Side-chain changes in a minibinder against GlcG

We start with a 63-residue minibinder that lays its first strand alongside a strand of its target, the GlcG protein from Reichenbachiella, and rests a helix against a target helix. Nothing here comes from the bench: every structure and every effect on binding is a model's prediction.

The target: MELKQGIKAINTVIHACIRENKEAIVAVVDPHGELVTFARTDKAALSDIQVAINKGYTAARTQQDTQAFAQKLQANNPEHIRYYDDPRIVSWPGGIPVMDPDRQLIGAIGVSGLSDEDNHTLAQLAVQSLQPEPAQTDKKIQLYS

The starting design: SNLDAKGYTFYFLSKDGKFYAYLFAKGKVYEKIFDKEVEDDEDFDEVEDELEEFAKEVIELVN

Backbone model:
């Protein structure tokens, strides 16, 4: 994860929050789950800071979005989260890994402070902002939290 | 681009109609405060450019 990419990702999420008058926290981590960039809105809850970082960490370590990770745990055995032996591993939507075109992990995004659906949607928006020039890049999204 | 994120951590806060940027680099904290009304997509692009320029300036300063 380049610093410029991390700045673009956090800027994308904060702008969406300002546009929608919502409060959220976004963290961008490297392939090791270490924090690169972080942003929050003024009224975002402080207890959600570590949650956003942990979602990014989980997505980097498991190389799957935390929504898919949660669904996989529910389908198999929720106690399997204990096999990681790591309190930073979480199963809450809002964490998404960032891959290069060769499917190599370059980092991850974690978002907290809203509903599970909105957190995941904002994380998707941040990941999409780092993709090569898409034909349609209208970032107007509806948040419901 | 060519900027490695290793050893740098960047914070961006929106508070009271202002934006605060902090770059942690080589044991020091660098701050930029800018008062910007964000009303349209061009304003958001300008904030991104200012954050990137701030980061470049600090990294050049500490290296």
């Amino acid at each position: 994860m380049e610093l410029k990419q991390g700045i673009k990702a956090i800027n994308t999420v904060i702008h969406a929050c300002i546009r929608e008058n919502k409060e959220a926290i976004v963290a961008v981590v490297d392939p090791h789950g270490e924090l690169v960039t972080f942003a929050r809105t003024d009224k975002a809850a402080l207890s959600d800071i570590q949650v956003a970082i942990n979602k990014g960490y989980t997505a980097a370590r498991t190389q799957q979005d935390t929504q898919a990770f949660a669904q996989k745990l529910q389908a198999n055995n929720p106690e399997h989260i204990r096999y990681y032996d790591d309190p930073r591993i979480v199963s809450w939507p809002g964490g998404i890994p960032v891959m290069d075109p060769d499917r190599q992990l370059i980092g991850a995004i974690g978002v907290s402070g809203l509903s599970d659906e909105d957190n995941h949607t904002l994380a998707q928006l941040a990941v999409q902002s780092l993709q090569p020039e898409p034909a349609q890049t209208d970032k107007k999204i509806q948040l419901y939290s | 681009s060519n900027l490695d994120a290793k050893g740098y951590t960047f914070y961006f806060l929106s508070k009271d109609g202002k934006f605060y940027a902090y770059l942690f680099a080589k044991g020091k904290v660098y701050e930029k405060i800018f008062d910007k009304e964000v009303e349209d997509d061009e304003d958001f692009d300008e904030v991104e450019d200012e954050l990137e320029e701030f980061a470049k300036e600090v990294i050049e300063l500490v290296n």

Along the binder's strand, F10, F12 and S14 make backbone hydrogen bonds to target V36, F38, R40 and D42. The binder's helix runs past target K4, I7, K8, N11 and H15, and binder D41 forms a salt bridge with target R19. Each candidate is built on the best design so far, the current lead, and compared with it.

We begin with A5→I, in a binder loop where alanine sits against target E2 and L3. The predicted hold on the target is far looser. The variant has no reliable placement, so we can only suspect that a branched side chain is too bulky here.

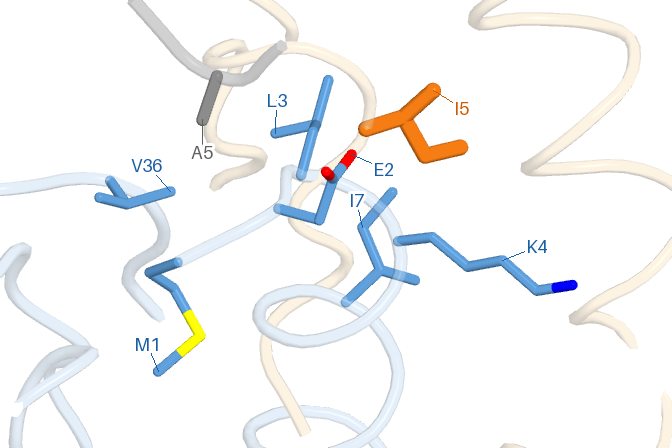
A5→I laid onto the earlier design's pose near target E2, L3 and V36, with the old side chain gray, the new one orange and target residues blue. In every panel, a dashed line is a polar contact in that particular model; the text counts only contacts that most of the models share.

Next is F44→W, in the binder's helix. The phenylalanine lies against target H15 and has a backbone hydrogen bond with target N11. Computed affinity falls sharply. No trustworthy arrangement emerges, though the larger ring may simply not fit.

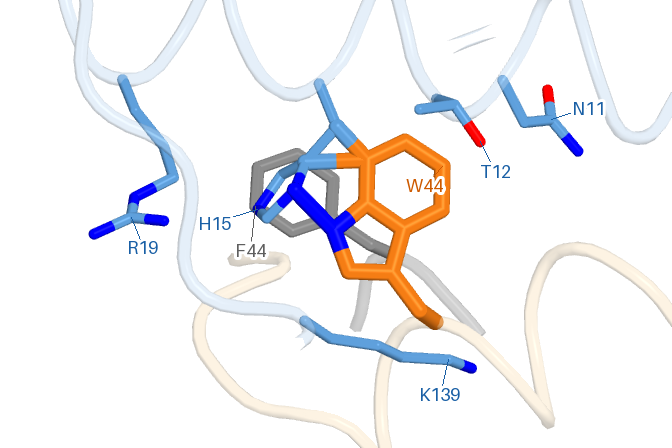
F44→W with target N11, T12, H15 and R19.

F44→Q replaces that same ring on target H15 with a flexible amide. The predicted call is that it greatly reduces binding. Again the placement is uncertain. Since a larger aromatic and a polar side chain both fare badly, the site probably suits phenylalanine's particular size and nonpolar face.

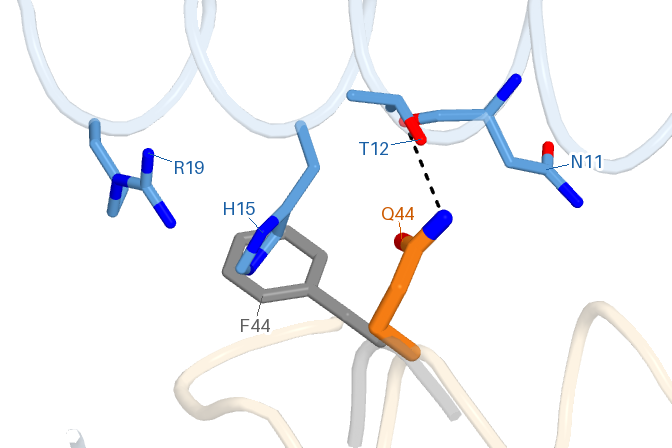
F44→Q with target N11, T12, H15 and R19.

Further along the helix, L51→Q changes a leucine that touches target I7. The modelled verdict is strongly beneficial, and this becomes the current lead. Glutamine keeps that contact and adds a hydrogen bond to target N11, although binder F12 loses touch with target I14 and A39. The likely advantage is that its methylenes cover a nonpolar neighbour while its amide satisfies a polar one.

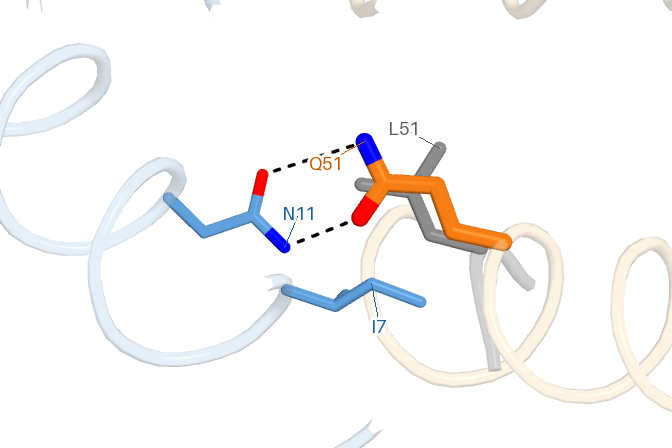
L51→Q with target I7 and N11.

With Q51 in place, we turn to S14→V on the strand. In this lead, serine makes a backbone hydrogen bond to target R40 and touches target T41 and D42. The predicted hold is much tighter, so the change is carried forward. Valine keeps the R40 bond and T41 contact and restores the backbone bond to target D42, while binder F12 regains target A39. Valine favors extended backbones, which plausibly steadies this end of the pairing.

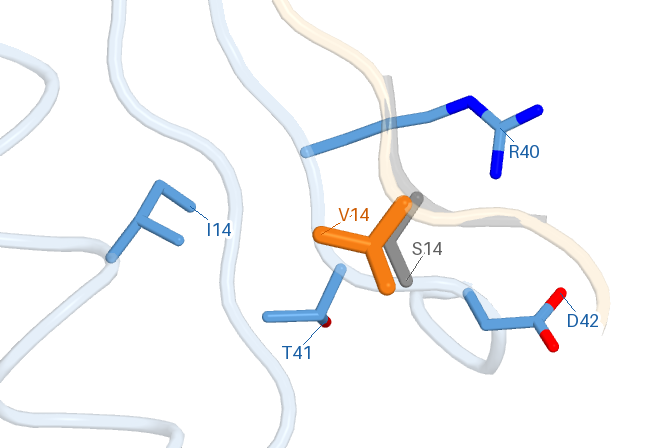
S14→V with target I14, R40, T41 and D42.

Next door, L13→E puts a charge where leucine rests on target F38 and R40. Expected affinity falls relative to the current lead. Glutamate only grazes R40 and forms no salt bridge with it, and binder Y11 comes off target L35. Nonpolar packing seems to have been given up for little return.

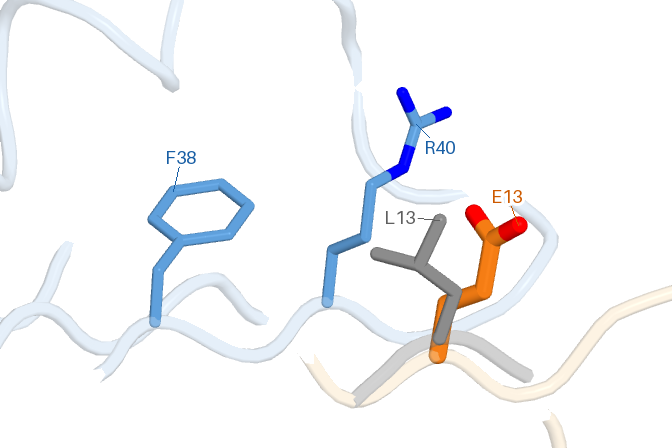
L13→E with target F38 and R40.

V47→L enlarges a residue of the binder's helix that has no lasting contact with the target. The prediction is that it does essentially nothing to binding. Leucine makes no lasting contact either, and a new hydrogen bond from binder E48 to target N11 brings no evident benefit.

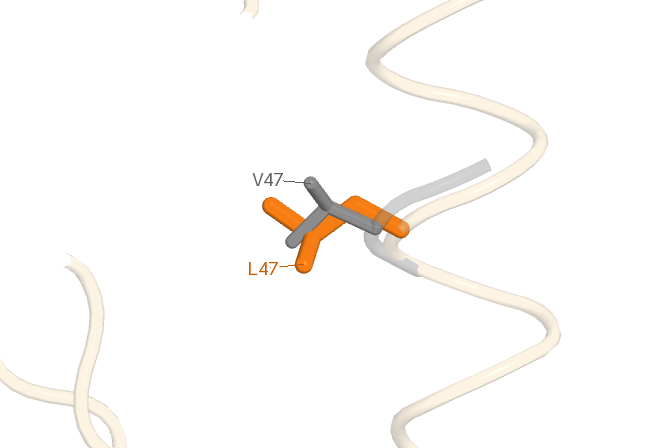
V47→L, with no target residue close enough to be drawn.

Now consider E52→V, where the helix's glutamate lies against target K4 and I7. The computed verdict is inconsequential. Valine keeps I7 and lets go of K4, while the binder's N-terminal loop gains contacts with target E2 and L3. These shifts may roughly cancel.

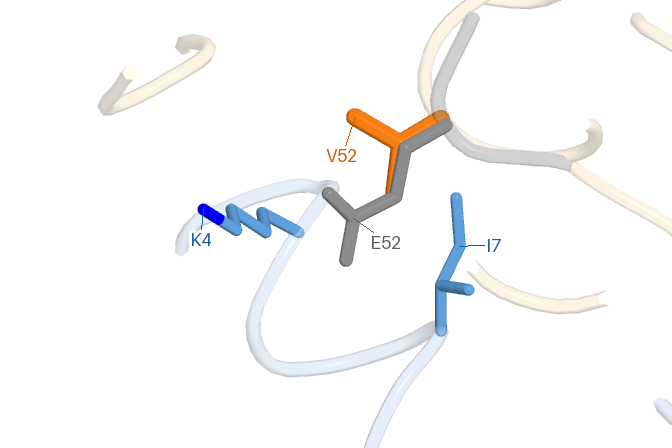
E52→V with target K4 and I7.

Back on the strand, F12→L changes a residue that touches target A39 and pairs with the backbone of target F38 and R40. The predicted hold is neither tighter nor looser. Leucine preserves all of this and also reaches target I10, suggesting that an aromatic ring is optional here.

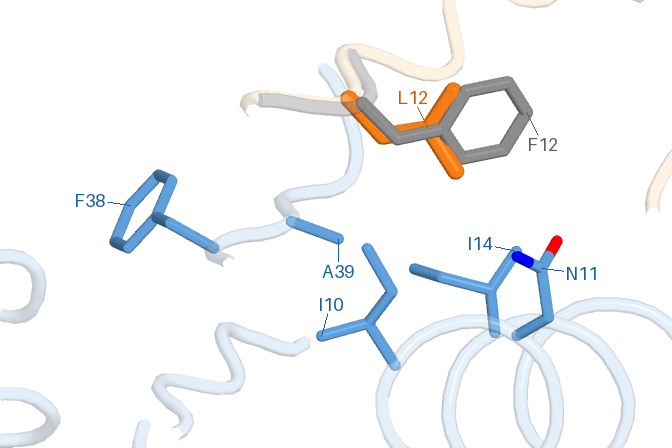
F12→L with target I10, I14, F38 and A39.

Y11→V shortens a strand residue that spans target L35 and F38. Modelled affinity stays level. Valine touches only F38, so the tyrosine's reach to L35 appears to be worth little.

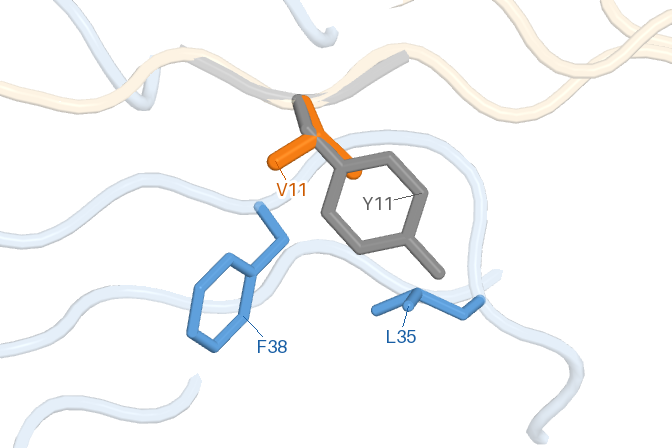
Y11→V with target L35 and F38.

With E52→Y, a ring takes the place of the glutamate beside target K4 and I7. The predicted call is no real effect on binding. Tyrosine meets the same residues, which hints that the negative charge matters little, even next to a lysine.

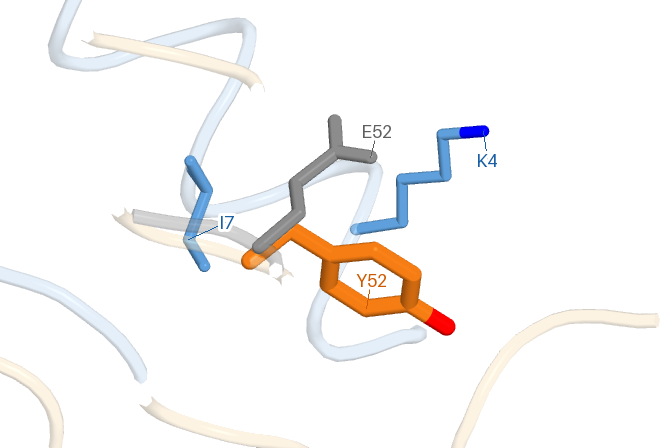
E52→Y with target K4 and I7.

E52→W offers a larger ring to the glutamate's partners, target K4 and I7. The modelled verdict is neutral. Tryptophan keeps both and extends to target L3, yet the extra surface earns nothing. What every residue tried here shares is contact with target I7, which may be all this position needs.

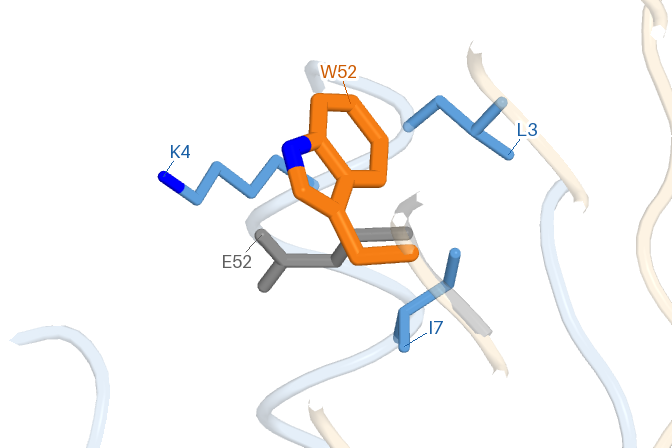
E52→W with target L3, K4 and I7.

We return to the loop for A5→S. In the current lead, alanine nestles against target L3 and V36. The computed hold is about the same. Serine retains both, touches target E2 and hydrogen-bonds to the backbone of target M1. Set beside isoleucine, tried on the starting design, this suggests that small size matters more than polarity.

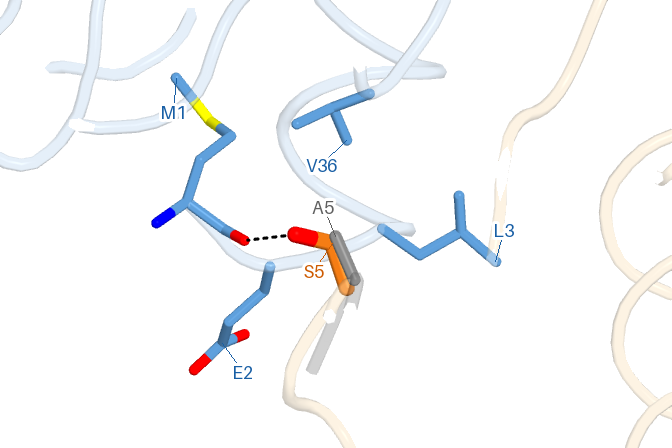
A5→S with target M1, E2, L3 and V36.

Y11→I swaps the tyrosine lying over target L35 and F38 for a branched aliphatic residue. Predicted affinity holds steady. Like valine, isoleucine keeps only F38, consistent with a modest nonpolar contact being enough.

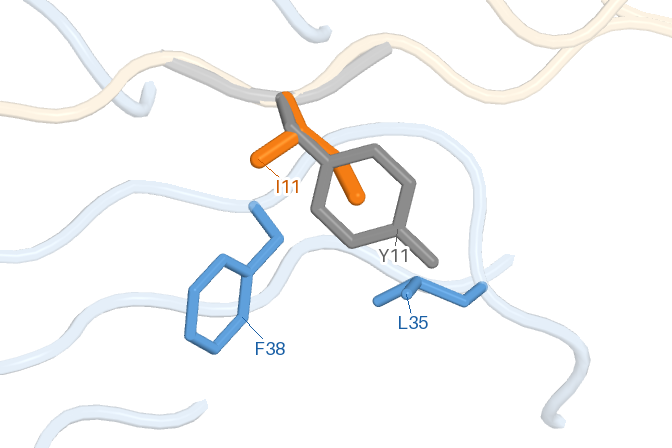
Y11→I with target L35 and F38.

Q51→E changes the helix glutamine that touches target I7 and hydrogen-bonds to target N11. The prediction is a large reduction in binding, with no dependable pose to inspect. Glutamate has nearly the same shape, but it is charged and its side chain cannot donate a hydrogen bond. Since leucine did give a defined complex in the starting design, burying a charge beside target I7 may be the greater problem.

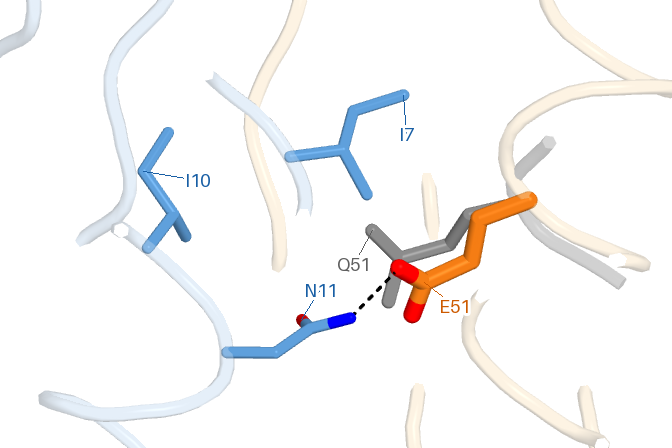
Q51→E with target I7, I10 and N11.

Y8→V falls in the loop leading into the binder's strand, where tyrosine only brushes target L35 and V36. The computed verdict is detrimental. Valine just skims target L3 and V36, and binder F12 gains target I14. The contacts do not explain this loss.

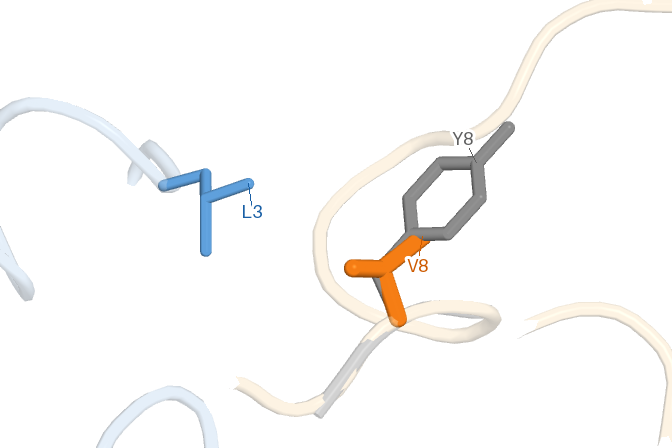
Y8→V with target L3.

F10→V trims a strand residue whose ring sits among target I7, I10 and T37. The predicted hold is far looser. The backbone bonds to target V36 and F38 survive, but valine loses the ring's partners and touches target L3 instead. Binder F12 picks up target I7 and I10, apparently without making up for the missing bulk.

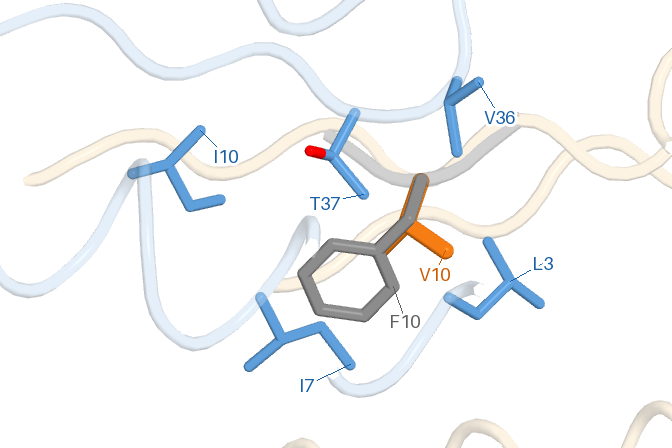
F10→V with target L3, I7, I10, V36 and T37.

The best candidate overall is therefore L51→Q + S14→V, predicted to bind far better than the starting design.

Its sequence: SNLDAKGYTFYFLVKDGKFYAYLFAKGKVYEKIFDKEVEDDEDFDEVEDEQEEFAKEVIELVN

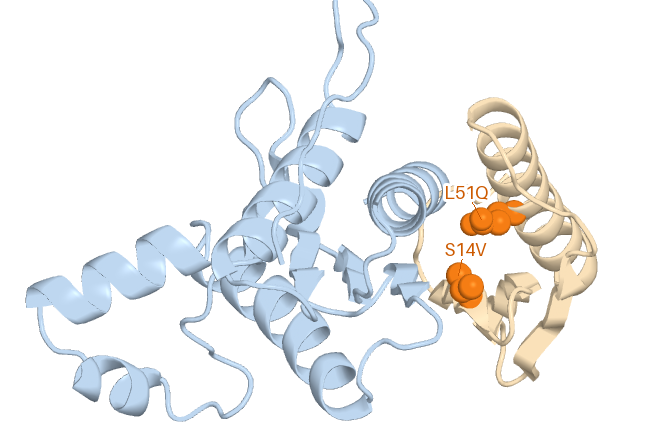
The whole final complex, with the target pale blue, the binder pale orange and the side chains from L51→Q + S14→V as orange spheres.

So what does this target want? The predictions favor a binder strand that pairs with the target's backbone from V36 to D42 and carries nonpolar side chains: a large one like phenylalanine at binder position 10, leucine at 13 over target F38 and R40, and strand-favoring valine at 14. On the binder's helix, they favor phenylalanine at 44 against target H15 and I18, and a neutral amide at 51 that serves both target I7 and N11.

Binder positions 11 and 12 accept smaller nonpolar residues, 47 accepts leucine, and 52 takes varied side chains, all without predicted gain. Position 5 is best kept small, and tyrosine is preferred to valine at 8, for reasons that remain unclear. What the predictions warn against is a negative charge at 13 or 51, isoleucine's bulk at 5, tryptophan or glutamine at 44, and shrinking the side chain at 10.